Designing a minibinder against a GCN5-related acetyltransferase

The target is a GCN5-related N-acetyltransferase from Trueperaceae, or possibly one domain of it. The binding site spans several strands and the helices and loops around them. Every structure here is computed, and every verdict on binding comes from a prediction rather than a measurement.

Target sequence: MHSPTPAAAPLHTRPAALQDAGIIYELYCGAPSYFELISIPPPTPLEVERELEAAVLDPKRCTELVVHEGEVVGYLDYKLDYPEEGDATVNLLLIPENLQSRGYGRRTITLLEERLRGRVKRVLASIYGQNSRAKRFWDSLGYRFAIDARPVLEWYAKEL

Starting binder: SNERDKELLEALRKAYKELEDFEEEHPGDDSDDTERTKRRLKRELEKAYKEYKFYNGPFAQVV

The two are predicted to dock like this:
């Protein structure tokens, strides 16, 4: 009889390194509708490189690539002790449009919550105010509206 | 407290509001003066967004 069913296809995150700037740029290119929504162009390759350099130097910023079966499928950026001590805010969770609706975002946040359980009090997501899809996504994970910075941002939060 | 983060967020909110207000006051107006003003306001918004992003991280939930 067959061996037990293998564990679900692995999804994990790894820290982004400066050499990943090209991959990160391509991930941004996979999200054109988002940049239309916020009325801001996506970053240039040079801007991605500079921003990654700044993030790597910030001990409270964590930038990571989402990897599924050896392929990069997303980008995660979160900040510790922000907005308050004991918090973690997900600034960015980016899944390219052609890879959305496959559970990658949900699985990524589940991994992050388990990593941070016992280490932070609350996880937050900063969401552009007109981004209804993102609000439904975070709401489906048990996050609720917490901080009002409209018209630009609404912050959804979940206690761990 | 994150006072710099608050200042950067307030600047970003102001830039968005200025563009929104201008567009609402000039619906469908394609005149050269209106287009010039919209380009300036968008450029100012881009600057505020990039500064916020540089110090705080992006705000991009693309899921």
């Amino acid at each position: 009889m067959h061996s037990p069913t293998p564990a679900a296809a692995p999804l994990h995150t790894r820290p982004a390194a400066l050499q990943d700037a090209g991959i990160i740029y391509e991930l941004y290119c996979g999200a054109p509708s988002y940049f239309e929504l916020i009325s801001i162009p996506p970053p240039t390759p040079l801007e991605v490189e500079r921003e990654l350099e700044a993030a790597v130097l910030d001990p409270k910023r964590c930038t990571e690539l989402v990897v599924h079966e050896g392929e990069v499928v997303g980008y995660l950026d979160y900040k510790l002790d922000y907005p308050e001590e004991g918090d973690a805010t997900v600034n960015l969770l980016l899944i390219p449009e052609n890879l959305q609706s496959r559970g990658y975002g949900r699985r990524t946040i589940t991994l992050l919550e388990e990593r941070l359980r016992g280490r932070v009090k609350r996880v937050l997501a900063s969401i552009y105010g007109q981004n209804s899809r993102a609000k439904r996504f975070w709401d489906s994970l048990g996050y609720r509206f917490a901080i009002d910075a409209r018209p630009v941002l609404e912050w959804y939060a979940k206690e761990l | 407290s994150n006072e710099r983060d608050k200042e950067l967020l307030e600047a970003l909110r102001k830039a968005y509001k200025e563009l929104e207000d201008f567009e609402e006051e000039h619906p469908g107006d394609d005149s050269d003066d209106t287009e010039r003003t919209k380009r300036r306001l968008k450029r100012e918004l881009e600057k505020a967004y990039k500064e916020y992003k540089f110090y705080n991280g992006p705000f991009a939930q693309v899921v």

The binder has 63 residues, forming two helices and a tail with a short strand that pairs with target N91, L93 and I95. Each design mutates the current lead, initially this sequence, and is compared with it. Mutations always refer to the binder.

The first design, N2Y+Y52G+K53F, leaves predicted binding about the same. Binder Y2 trades contact with target Y82 for W155, G52 removes a ring that only grazed the target, and F53 gives up a salt bridge to target E51. The lead stays.

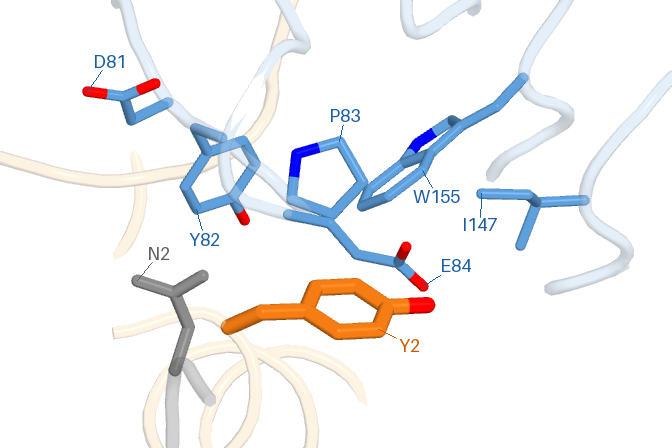
N2Y near target Y82, P83 and W155, with the old side chain gray, the new one orange and target residues blue. The close-ups each come from a single predicted structure, whose polar contacts are dashed; the text follows the consensus of the predictions, so the two can differ.

G57S is predicted to weaken binding. The binder's glycine sits just before the tail, brushing target R61, D77 and N91, while serine brushes only R61. Perhaps the backbone needs glycine's flexibility to turn here.

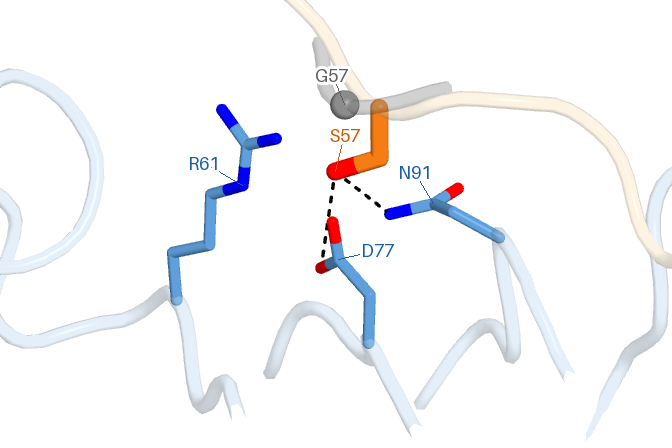
G57S beside target R61, D77 and N91.

With Y16M+K53M+G57M, predicted binding weakens sharply, and the binder cannot be placed reliably. The design removes a ring from target Y128 and V152, the salt bridge to target E51, and the same glycine. Any of these could be responsible.

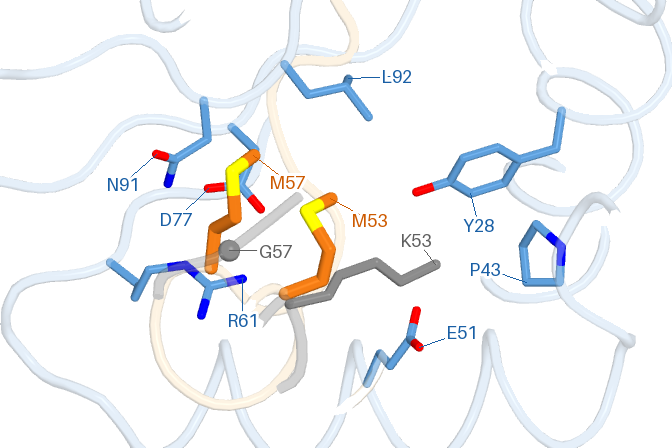
G57M and K53M laid onto the earlier pose, near target E51, R61, D77 and N91.

R13Y+K53Y+P58M is also predicted to weaken binding. Binder M58 reaches target Y28 and F35, but Y13 loses a hydrogen bond to the target R150 backbone and Y53 loses the bridge to target E51. The added packing apparently does not cover the losses.

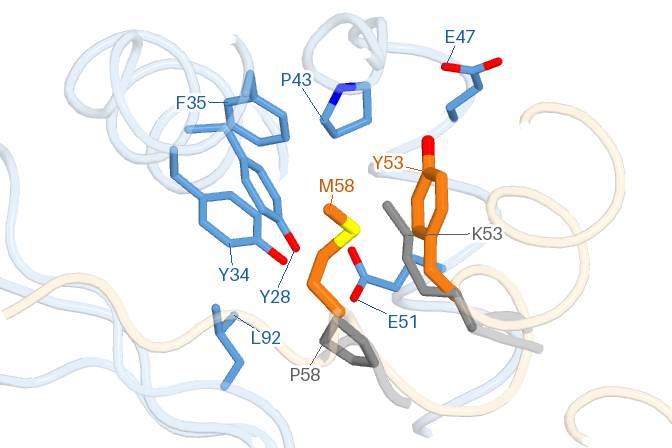
P58M and K53Y with target Y28, F35, P43, E51 and L92.

Y49E is predicted to weaken binding greatly, leaving no dependable model of the complex. The tyrosine, on the binder's second helix, rested against target I40. A charged carboxylate is probably a poor substitute on that hydrophobic surface.

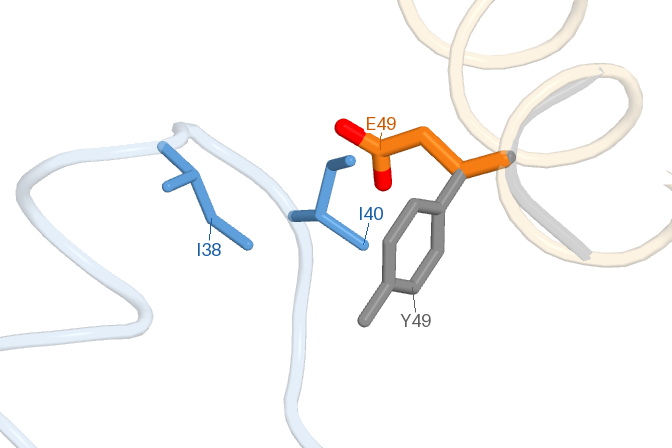
Y49E laid onto the earlier pose, beside target I38 and I40.

For D5L+E20L+Q61R, the prediction is weaker binding. Binder L5 cannot keep the salt bridge to target K79, and L20 settles against target P151. Binder Q61 had hydrogen bonded to target W138 and the backbone of V90, N91 and S126. The arginine finds no lasting contact and the binder shifts, suggesting it does not fit that pocket.

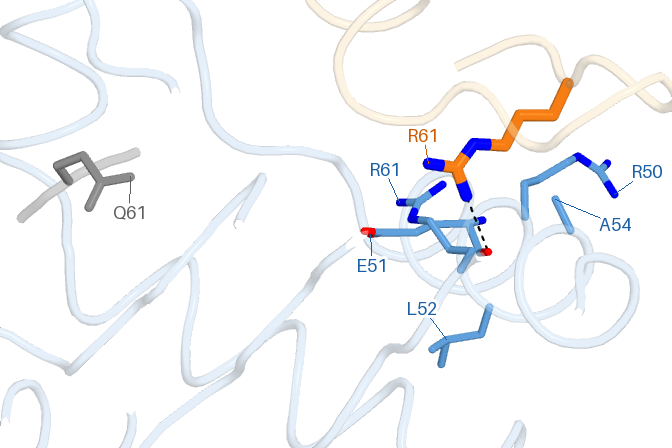
Q61R with target E51, A54 and R61, the old binder laid onto the new pose.

N56H+A60M+V62A is predicted to strengthen binding. Binder A60 touched target Y34 and L92, and methionine extends that contact to Y28, F35 and L94. Binder H56 adds packing on target Y82, while A62 lets go of target Y34 but keeps the strand pairing. Filling the aromatic pocket is a plausible cause, though the mutations arrive together. This becomes the current lead.

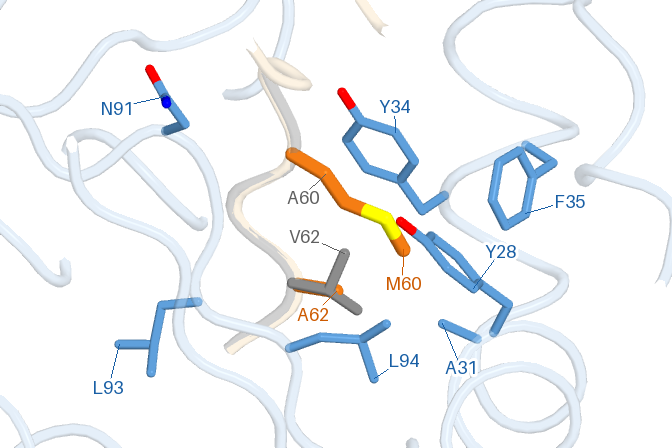
A60M and V62A among target Y28, Y34, F35 and L94.

Q61L is predicted to weaken binding. Leucine packs against target L93, A134, F137 and W138 but makes none of glutamine's hydrogen bonds. The pocket seems to need a polar partner despite its hydrophobic walls.

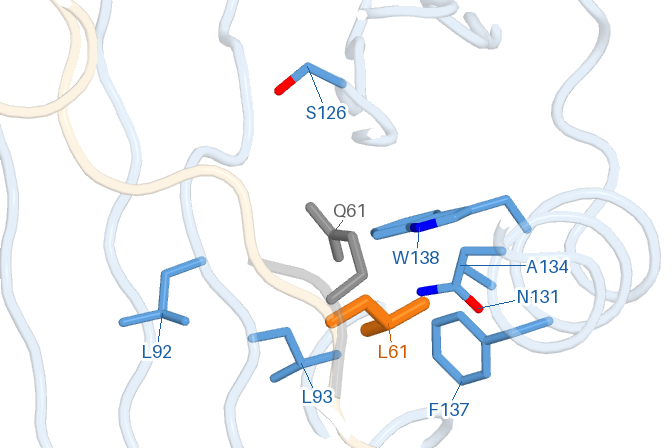
Q61L near target L93, S126, A134, F137 and W138.

Predicted binding strengthens with L12F+E20Q. On the binder's first helix, F12 lies on target V152 as leucine did, and Q20 only skims target P151. Binder Y52 now packs on target L153, but the contacts offer no clear explanation. Both mutations join the lead.

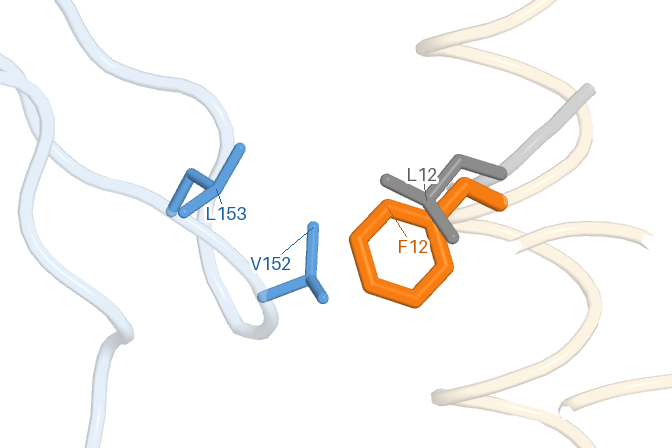
L12F beside target V152 and L153.

E46I+H56N+A62V is predicted to weaken binding. Binder I46 adds contact with target I40, and V62 with target A31 and Y34, while N56 loses histidine's hold on target K79 and Y82. Two of these mutations restore starting residues, hinting that H56 or A62 has value alongside M60.

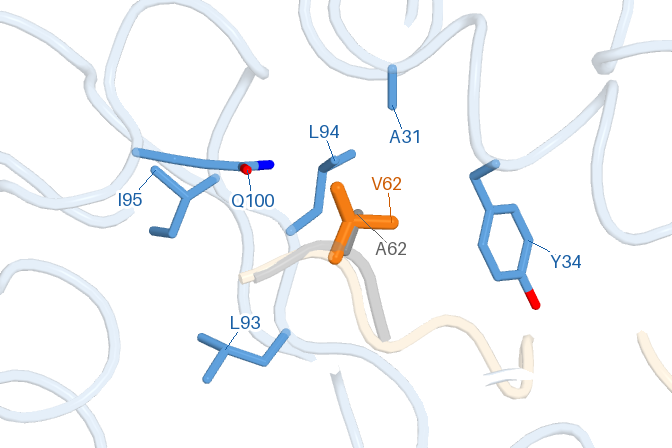
A62V near target A31, Y34 and L94.

L45Y is predicted to strengthen binding. The leucine, on the binder's second helix, had no consistent target contact. Tyrosine packs on target I40 and hydrogen bonds to target Y128 and the I38 backbone, so its reach and hydroxyl both seem useful. Binder F12 now also meets target Y128 and L153. The lead takes on Y45.

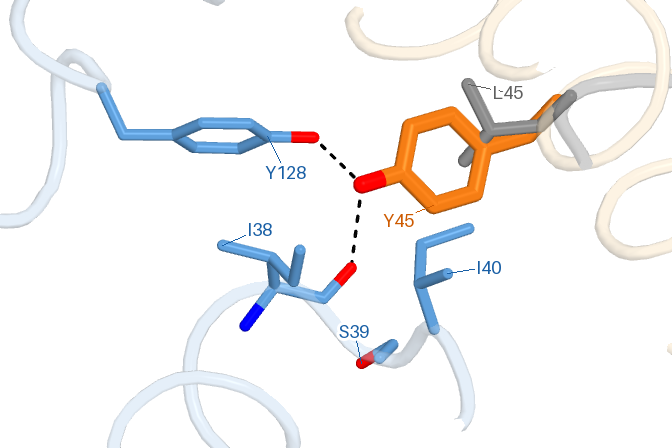
L45Y with target I38, I40 and Y128.

L9I+A62L is predicted to weaken binding substantially. Binder I9 keeps target W155 but loses A149, and L62 trades target L94 for A31 and Q100. Binder F12 and Y45 both lose target Y128, so one of the new branched side chains may be unsettling the wider fit.

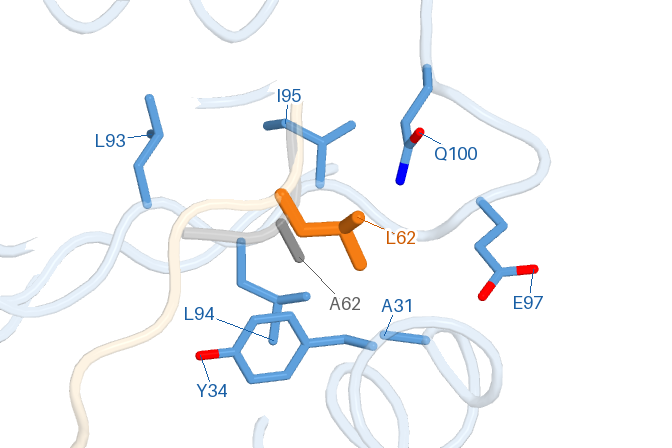
A62L near target A31, L94 and Q100.

With F12I+Y49H, predicted binding again becomes much weaker. Binder I12 retains target V152 but not Y128 or L153, and H49 retains target I40 but not I38. Both replacements are smaller, and they probably cover too little hydrophobic surface.

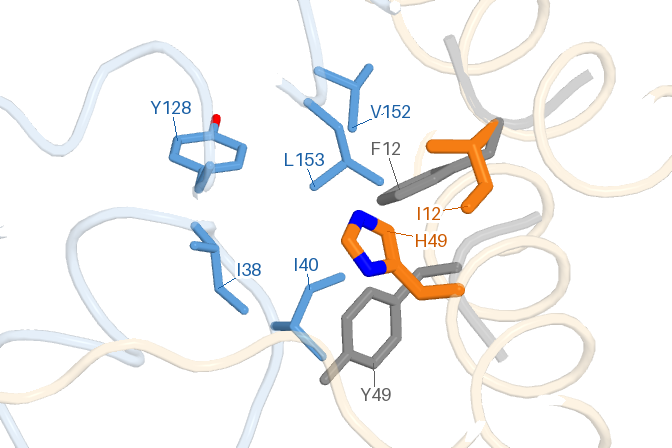
Y49H and F12I with target I38, I40, Y128, V152 and L153.

Y16V+E46V+A62V is predicted to weaken binding severely. Binder V16 falls short of target Y128, V46 hardly reaches target I40, and V62 adds target A31 and Y34. Binder F12 also slips off target Y128 and L153. Losing the Y16 ring is a likely contributor, and valine generally suits helices poorly.

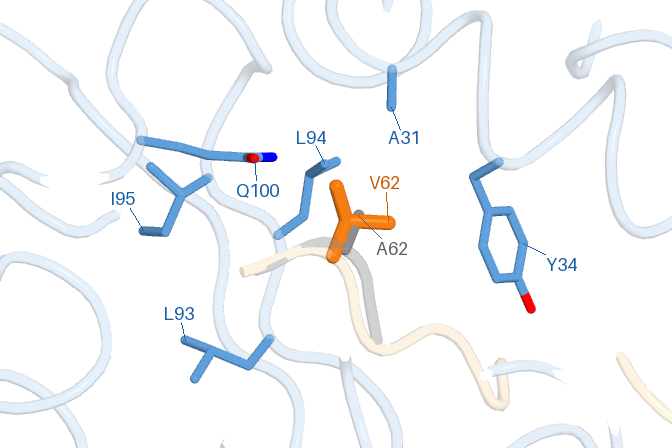
A62V with target A31, Y34, L94 and I95.

Q61E is predicted to weaken binding by a wide margin. Glutamate has nearly glutamine's shape, yet keeps only a contact with target A134. Its side chain cannot donate hydrogen bonds to the backbone carbonyls of target V90 and S126, and burying its charge is probably costly.

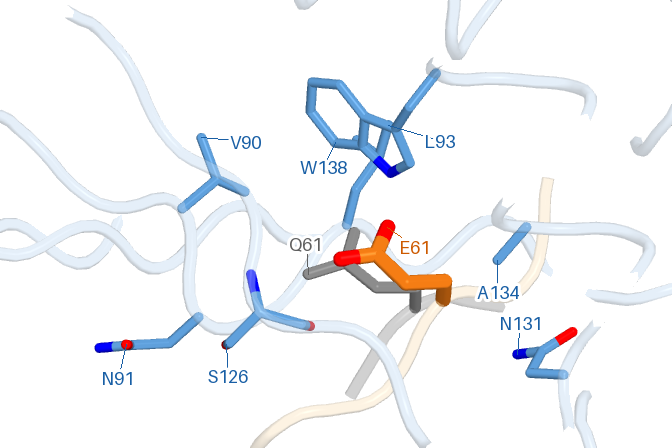
Q61E among target V90, S126, A134 and W138.

F59L+V63F makes little difference to predicted binding. In the binder's tail, L59 keeps a backbone hydrogen bond to target Y34 but loses packing on Y128 and L153, while F63 adds target I95. The changes may offset each other, and neither is kept.

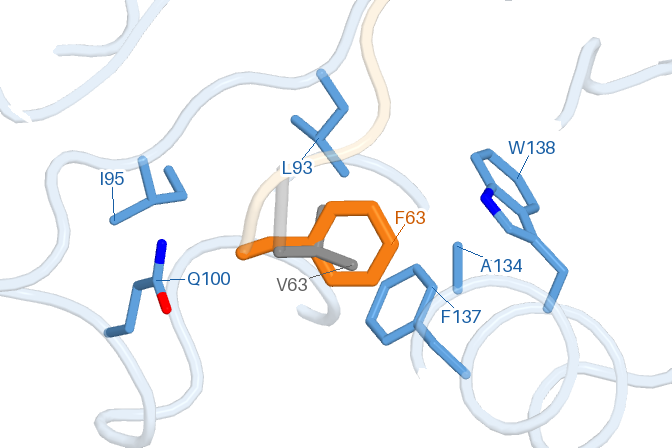
V63F near target L93, I95, A134 and F137.

Y16V+Q61N is predicted to weaken binding. Binder V16 again misses target Y128, and F12 again loses target Y128 and L153. The shorter amide of binder N61 still hydrogen bonds to target S126 and W138, but not V90. Either mutation could account for the decline.

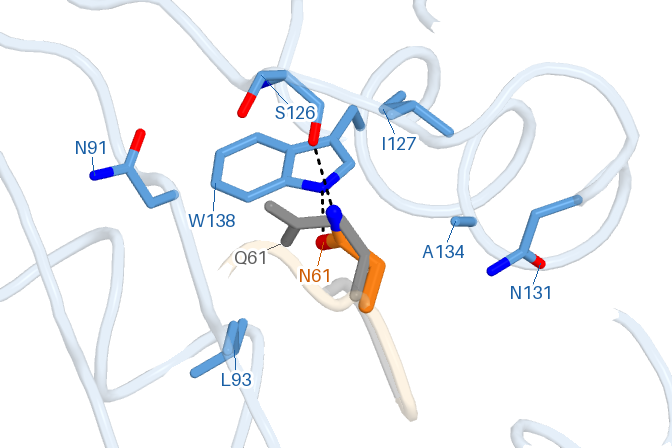
Q61N with target S126, N131, A134 and W138.

A62M leaves predicted binding essentially unchanged. Methionine keeps the strand pairing and target L94 and adds A31, Y34 and E97, while binder F12 and F59 lose target Y128. Extra bulk here seems to bring no net benefit, so alanine stays.

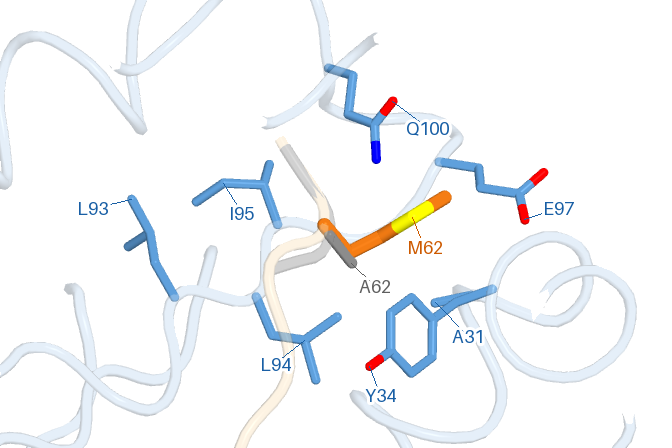
A62M near target A31, Y34, L94 and E97.

The best design overall is the lead established by L45Y. It carries L12F+E20Q+L45Y+N56H+A60M+V62A and is predicted to bind far more strongly than the start, with a confidently modelled interface.

Final binder: SNERDKELLEAFRKAYKELQDFEEEHPGDDSDDTERTKRRLKREYEKAYKEYKFYHGPFMQAV

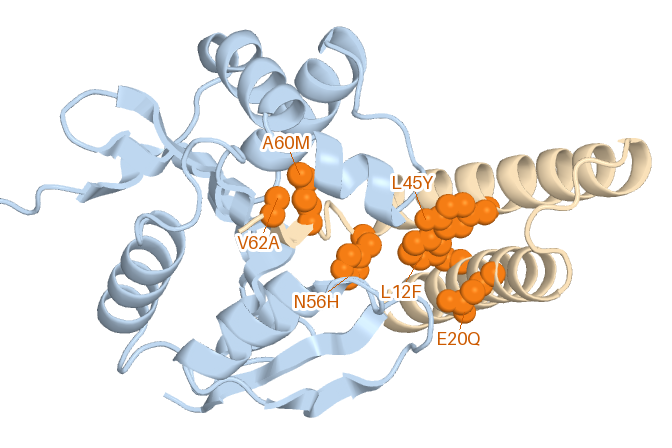
The final complex, target pale blue and binder pale orange, with side chains that differ from the start as orange spheres.

The predictions favor a binder strand paired with target N91, L93 and I95 and anchored by two unlike side chains. Binder position 60 suits a long hydrophobic residue, methionine, reaching toward target Y28, Y34 and F35. Position 61 suits glutamine, whose neutral amide hydrogen bonds to target V90, S126 and W138. Alanine is enough at position 62, and histidine at 56 fits against target Y82.

On the helices, the predictions favor aromatic rings: binder F12 and Y16 against target Y128 and V152, Y49 over target I38 and I40, and Y45 linking target I38 to Y128. They disfavor shrinking those rings, putting a charge at binder 49 or 61, making 61 purely hydrophobic, and replacing binder G57.